Mutational analysis of a minibinder against a PilZ domain-containing protein

Target, a PilZ domain-containing protein: MGKISSSEDTDGGDDRRVFGRIDTQHPVKVLDGRDHAHPALALDISLTGLQLLCNNETARQLLPDSVLRGELGGEELRVQMQLPLKDGRYSNVDARCRVVACRDDDGERFRIGLRYIWFENYTYDDLERFIDDWLH

Starting minibinder: QLRFVFDGSKAELEELLDEAGLTPEQIAELDRIFDELRAEVRKSGGKVDSPAVQRLGRKLLRKIFSFAQPNREAAARAQ

Modelled complex:
């Protein structure tokens, strides 16, 4: 019975968000170029992307300094998420993402905006299941 | 500004498609679905949470990822 509107809370805009965002602070793994996993928090999960929050040490291991200054160059990250469903099962999402934003959050952490490119092992279905679980 | 959510704009759709390596036939099919989605959004008065809009939006995303998956897997393995 719950629903998530993709519309912004701003008055008068005609530009509408089709897909809702799920606000969360869920621990995930982000893989570097050598497939070593690093911890991060997934925020604002949707069907098209997510936002990550990670500390400065992790951000420097994942991305070059130019990106950390906000100079995007087509970088990609792999994110592995184990997202809990309401019935105790898990949706396991393994996605390769394009970095579309990166900014300093508070001097100790970075926010990294990601857009999904493709999903390992067809785990887009698991992402849909998670989103559907939240919408209903 | 961190914006990573598809919001129905043509520009955002084109960004998703740019990386996919799709055939002209696949692009035409996605364009048709996108046009249906925009028409349904207008018909609903901009209420994007309606079942019809959500169904079309999900259809579009599934097609994008389904069309792109084999190409990106093949490209990744060609190295």
């Amino acid at each position: 019975m719950g629903k998530i509107s993709s519309s912004e809370d701003t008055d008068g805009g005609d530009d509408r968000r089709v897909f809702g965002r799920i606000d969360t602070q869920h621990p995930v793994k982000v893989l570097d170029g050598r497939d070593h996993a690093h911890p991060a928090l997934a925020l604002d999960i949707s069907l098209t992307g997510l936002q990550l929050l990670c500390n400065n040490e992790t951000a420097r291991q994942l991305l070059p300094d130019s990106v950390l200054r906000g100079e995007l160059g087509g970088e990609e990250l792999r994110v592995q998420m184990q997202l809990p469903l309401k019935d105790g099962r898990y949706s396991n999402v393994d996605a390769r993402c394009r970095v579309v934003a990166c900014r300093d959050d508070d001097g100790e952490r970075f926010r990294i905006g990601l857009r999904y490119i493709w999903f390992e092992n067809y785990t887009y279905d698991d992402l849909e299941r998670f989103i559907d679980d939240w919408l209903h | 500004q961190l914006r990573f959510v598809f919001d129905g704009s043509k520009a955002e759709l084109e960004e998703l498609l740019d990386e996919a390596g799709l055939t002209p036939e696949q692009i035409a099919e996605l364009d048709r679905i996108f046009d249906e989605l925009r028409a349904e959004v207008r018909k609903s008065g901009g209420k994007v949470d309606s079942p019809a809009v959500q169904r079309l939006g999900r259809k579009l995303l599934r097609k994008i990822f389904s069309f792109a998956q084999p190409n990106r897997e093949a490209a990744a393995r060609a190295q």

All structures and binding changes described here are computational predictions, not experimental observations.

Step 1. Asp7Glu+Arg72Glu is predicted to impair binding. In the starting design, Asp7 sits in a loop against target Arg17, and Arg72 in helix 4 rests on target Trp118. The mutations lengthen one side chain and reverse the charge of the other. The variant has no reliable pose, so its contacts cannot show which matters, and it is set aside.

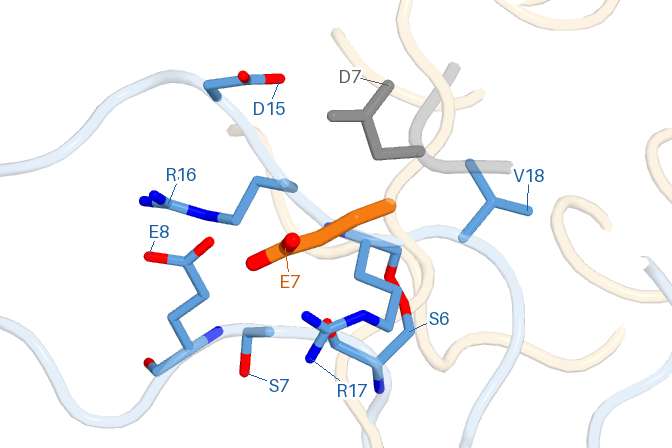
Asp7Glu laid onto the earlier pose near target Arg16, Arg17 and Val18, with the old side chain gray, the new one orange and target residues blue. Here and below, any dashes link polar atoms that lie close in one sampled model; the text follows the consensus of the predictions, so the two can differ.

Step 2. With Arg3Tyr+Asp7Lys+Leu61Thr, the modelled interaction gets weaker. One positive charge near target Arg17 is removed at position 3, but another is added at position 7. In helix 4, Leu61, which lies against target Phe19, Leu47 and Thr48, becomes smaller and more polar. Either of the last two changes could be costly, but no dependable pose emerges. The starting sequence remains the working design.

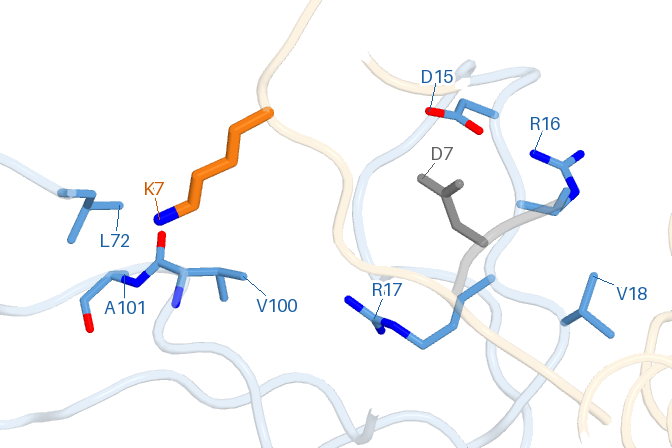
Asp7Lys laid onto the earlier pose, with target Asp15, Arg16, Arg17 and Val18.

Step 3. Glu19Asp+Val41Ile comes out ahead in the prediction. Glu19 in helix 2 forms salt bridges with target Arg98 and Arg115, and the shorter Asp keeps only the one to Arg98. Ile41 in helix 3 grazes target Val18, where Val had no stable contact. The binder shifts, and its Asp7 stops packing against target Arg17. These contacts do not readily explain the gain. Both mutations enter the working design.

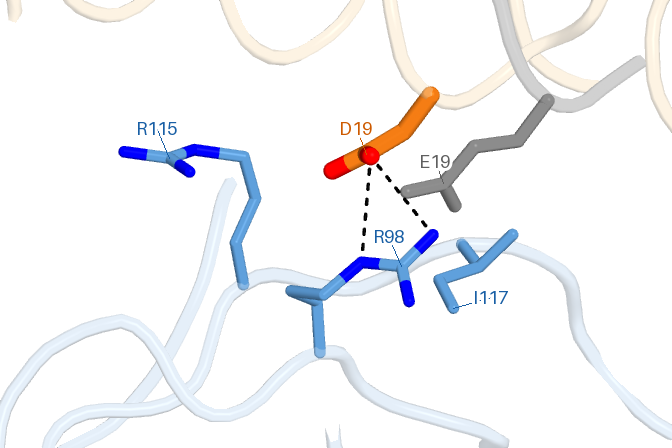
Glu19Asp with target Arg98, Arg115 and Ile117.

Step 4. Glu12Trp+Glu15Gln+Leu61His is expected to reduce affinity sharply, and it is not kept. Two helix 2 glutamates that lightly touch target Arg115 lose their charge, while a polar ring replaces the leucine facing target Phe19, Leu47 and Thr48. Poorer electrostatics and poorer packing are both plausible, though the variant cannot be placed with confidence.

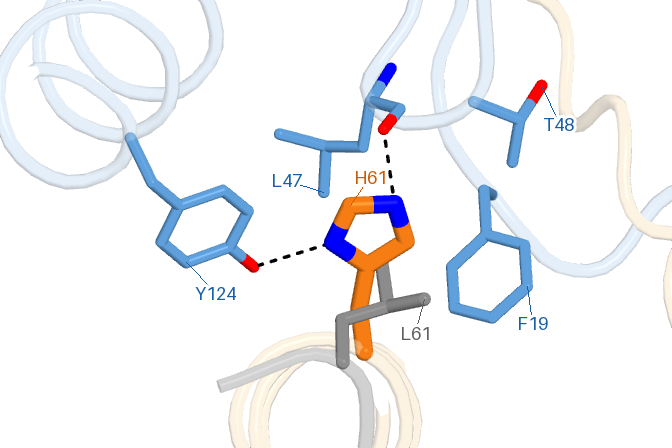
Leu61His with target Phe19, Leu47, Thr48 and Tyr124.

Step 5. For Leu16Ala+Leu61Met, predicted binding is greatly reduced. Alanine removes most of the helix 2 side chain that lies against target Arg115. Methionine keeps position 61 hydrophobic but trades a branched shape for a flexible one. The pose is uncertain and neither mutation can be singled out, so the working design retains both leucines.

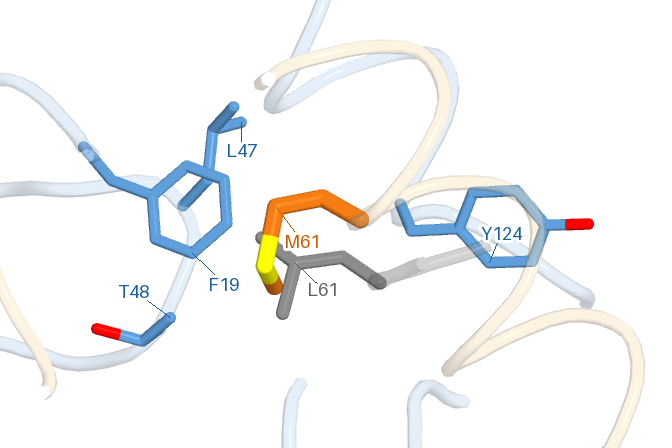
Leu61Met with target Phe19, Leu47, Thr48 and Tyr124.

Step 6. Phe34Tyr leaves predicted binding essentially unchanged. Neither residue makes a lasting target contact from this helix 3 position, which may be why the added hydroxyl is tolerated. The pose moves, and a salt bridge between binder Arg72 and target Glu76 disappears at no evident cost. Phe34 stays.

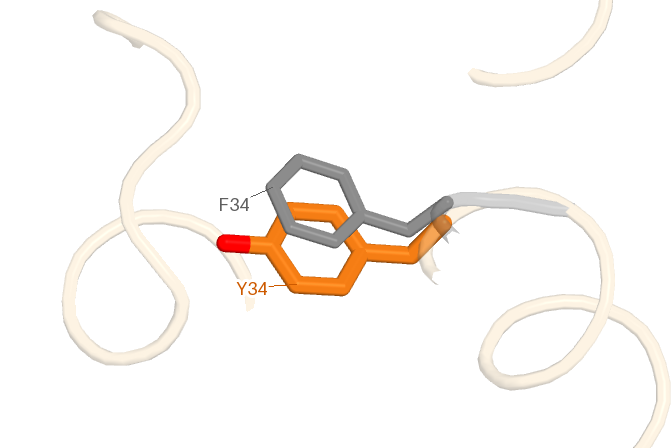
Phe34Tyr, with no target residue close enough to be drawn.

Step 7. Gly8Leu+Leu17Ile+Arg72His is expected to enhance affinity. Leu8 gives the loop a side chain that meets target Thr48 and Arg115, where glycine had no steady contact. His72 stays on target Trp118, giving up the arginine's contacts with Glu76 and Ile117 but also its proximity to the like-charged Arg98. Binder position 17 stays off the interface, and Val48 leaves target Arg17 as the pose adjusts. Added packing and less repulsion may both contribute, and all three mutations are carried forward.

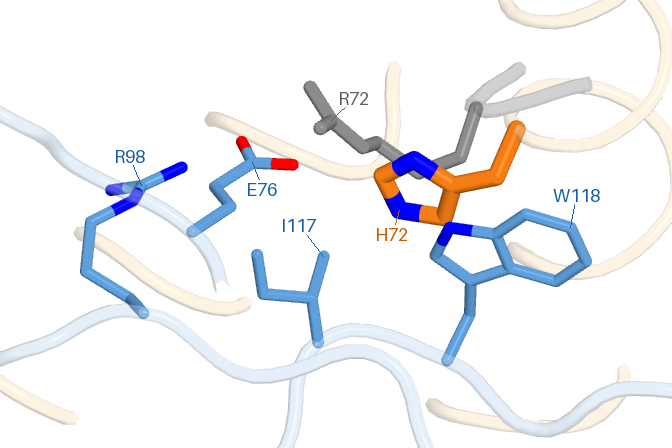
Arg72His with target Glu76, Arg98, Ile117 and Trp118.

Step 8. Asp7Gly+Gly57Ala comes out behind in the prediction. In the working design, Asp7 now lies against target Arg17 and forms salt bridges with both Arg17 and Arg21. Glycine loses all of this, while Ala57 in helix 4 adds a contact with target Phe19. The missing charge pairs are a possible cause, although the alanine may also contribute. Neither mutation is adopted.

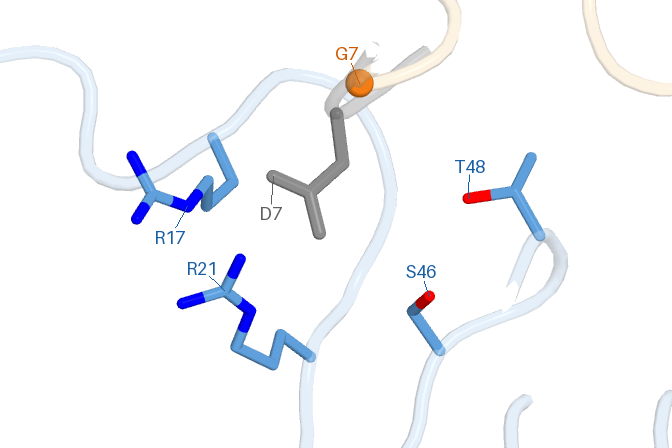
Asp7Gly with target Arg17, Arg21, Ser46 and Thr48.

Step 9. Ile27Arg makes the modelled interaction much stronger and joins the working design. Neither side chain at this helix 3 position holds a steady target contact, so the effect is presumably indirect. Elsewhere, binder Leu16, Asp19 and Ala68 gain packing against target Arg115, Ile117 and Trp118, respectively, while binder Gln69 loses a hydrogen bond to the backbone of target Phe119. The binder may sit more closely along this target strand.

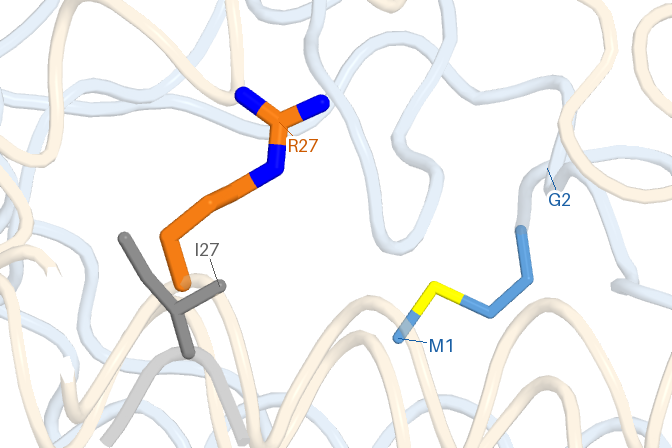
Ile27Arg with target Met1 and Gly2.

Step 10. Leu16Met is predicted to impair binding severely. Methionine touches the same target residues as leucine, Thr48 and Arg115, but the binder repositions. Helix 1 gains contacts with target Ile22, Asp23 and Trp134, while binder Arg62, Ala68 and Gln69 lose theirs with target Tyr124, Trp118 and Glu120. Leucine's particular shape may help keep helix 4 seated, and it is retained.

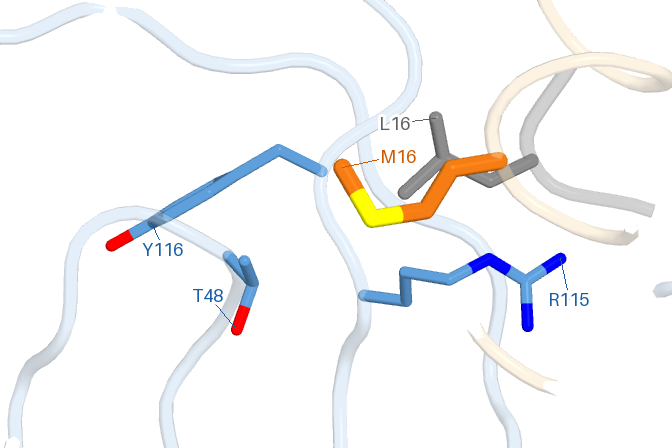
Leu16Met with target Thr48, Arg115 and Tyr116.

Step 11. With Asp31Glu, predicted binding is much reduced. The mutation preserves charge and adds one methylene at a helix 3 position with no steady target contact before or after. The pose changes and binder Gln69 parts from target Glu120, but this hardly accounts for so large an effect. The working design keeps Asp31.

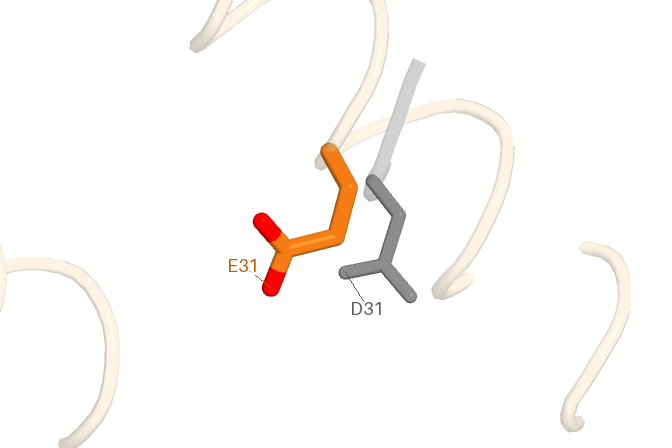
Asp31Glu, with no target residue within drawing range.

Step 12. Phe4Pro+Leu16Met falls far behind in the prediction and is dropped. Phe4 only brushes target Arg17 and Val18, whereas the proline, a poor helix former, meets target Leu135 in a shifted pose. Met16 still reaches target Thr48 and Arg115. As in step 10, binder Arg62 and Gln69 leave target Tyr124 and Glu120. Leu16Met alone is already very costly, so the proline's share is unclear.

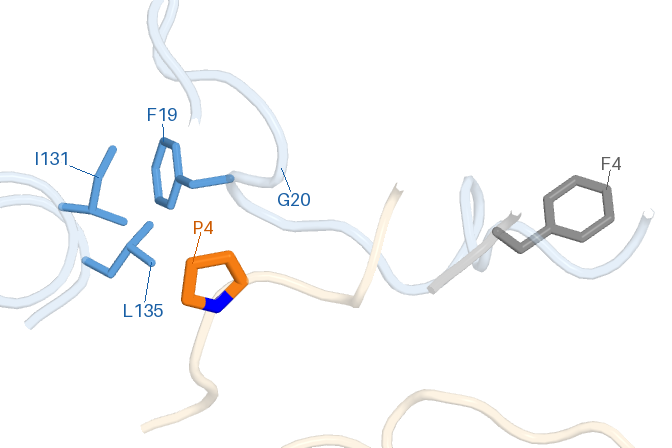
Phe4Pro, with the old binder laid onto the new pose, near target Phe19, Gly20, Ile131 and Leu135.

Step 13. Leu61Gln+Pro70Asp weakens the modelled interaction. Gln61 exchanges leucine's packing on target Phe19, Leu47 and Thr48 for a hydrogen bond to the Leu47 backbone and contact with Tyr124. Asp70 in helix 4 hydrogen-bonds to target Tyr122, which proline only skims. As the pose shifts, binder Phe4 and Asp7 replace Phe6 and Arg58 against target Phe19, and Leu16 leaves target Arg115. The new hydrogen bonds apparently do not make up for the disturbed packing, and the pair is discarded.

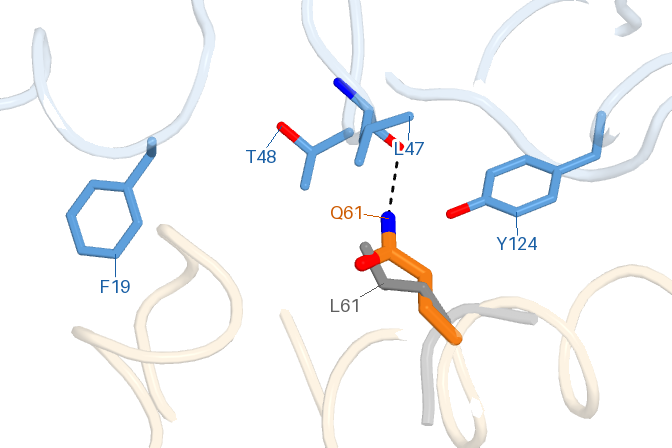
Leu61Gln with target Phe19, Leu47, Thr48 and Tyr124.

Step 14. Gly57Ala, now on its own, is expected to reduce affinity. Glycine lightly touches target Phe19 and alanine also grazes Val18, but the neighboring binder Arg58 loses its packing on Phe19. Even a methyl group may crowd this spot, which could also explain part of step 8. Gly57 is kept.

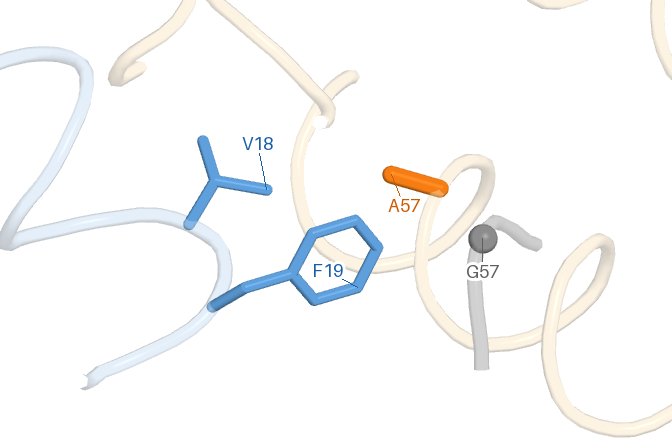
Gly57Ala with target Val18 and Phe19.

Step 15. Under Leu16Thr+Pro70Leu, the modelled interaction gets much weaker. Thr16 loses target Thr48 and scarcely reaches Arg115, while Leu70 lacks proline's light contact with target Tyr122. The binder moves, bringing helix 1 onto target Gly20, Trp134 and Leu135, while its Leu8, Arg58 and Ala68 leave target Thr48, Phe19 and Trp118. This fits a need for leucine's shape at position 16, although position 70 may contribute. Neither change is retained.

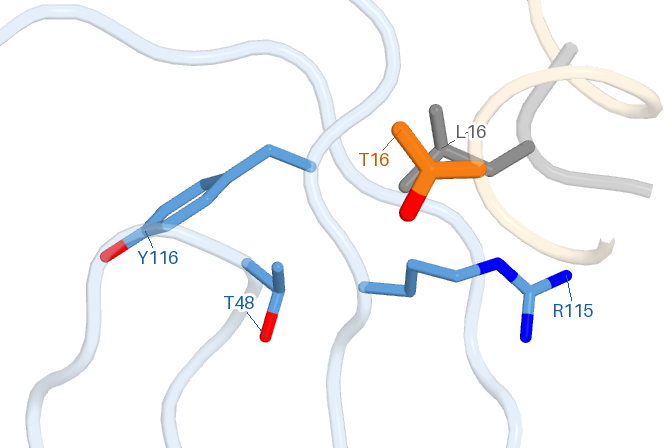
Leu16Thr with target Thr48, Arg115 and Tyr116.

Step 16. Lys47Arg is predicted to impair binding heavily. This binder loop position keeps its positive charge and has no persistent target contact with either side chain. The pose shifts, but the contacts offer no explanation for the loss. Lys47 remains.

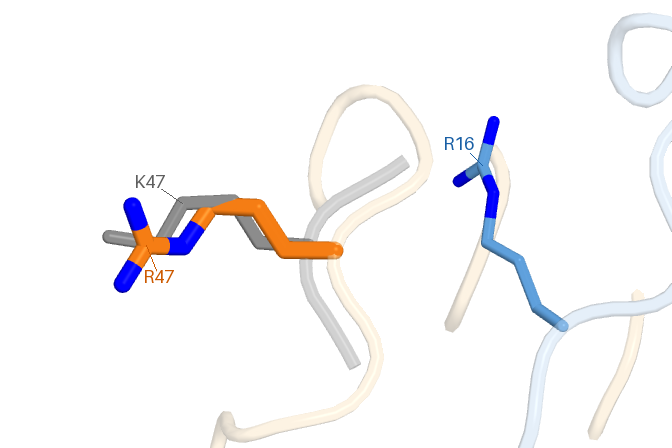
Lys47Arg, with the old binder laid onto the new pose, near target Arg16.

The best design is the one reached at step 9, carrying Gly8Leu+Leu17Ile+Glu19Asp+Ile27Arg+Val41Ile+Arg72His. It comes out far ahead of the start in the prediction, with a confidently modelled interface.

Final minibinder: QLRFVFDLSKAELEELIDDAGLTPEQRAELDRIFDELRAEIRKSGGKVDSPAVQRLGRKLLRKIFSFAQPNHEAAARAQ

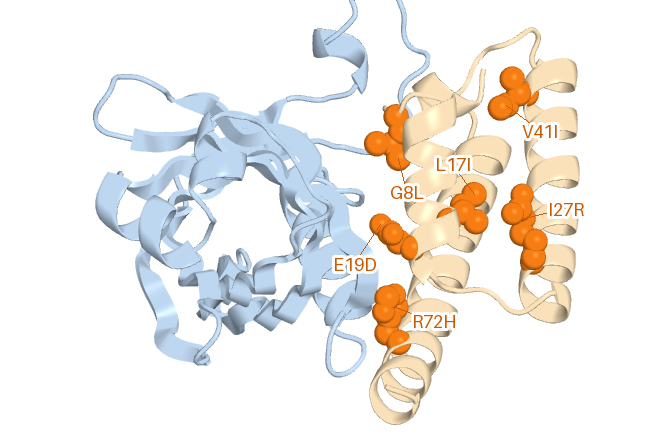
The final complex, with the target pale blue, the binder pale orange and the side chains that differ from the start as orange spheres.

The predictions favor a binder with a closely fitted hydrophobic center. Binder Leu61 covers target Phe19, Leu47 and Thr48, flanked by Phe6 on Phe19 and Leu8 on Thr48, while Leu16 lies against target Thr48 and Arg115. Binder Phe65, never varied, spans target Tyr116, Ile117, Phe119 and Tyr124. Further along helix 4, Ala68, Gln69, His72 and Glu73 surround target Trp118, and Gln69 hydrogen-bonds to the backbone of target Tyr122.

Around this center, the modelled interface pairs opposite charges. Acidic binder residues at positions 7, 15 and 19 meet target Arg21, Arg115 and Arg98, respectively. Binder Arg58 pairs with target Glu128 and Asp132, and Arg62 with Glu128.

The predictions disfavor methionine at binder position 16 and alanine in place of Gly57. Every other replacement of Leu16, and every replacement of Leu61 or Asp7, also falls behind, though always in company with other mutations. Away from the interface, the predictions favor Arg27, Asp31 and Lys47, so even conservative changes at positions without direct contacts should not be assumed harmless.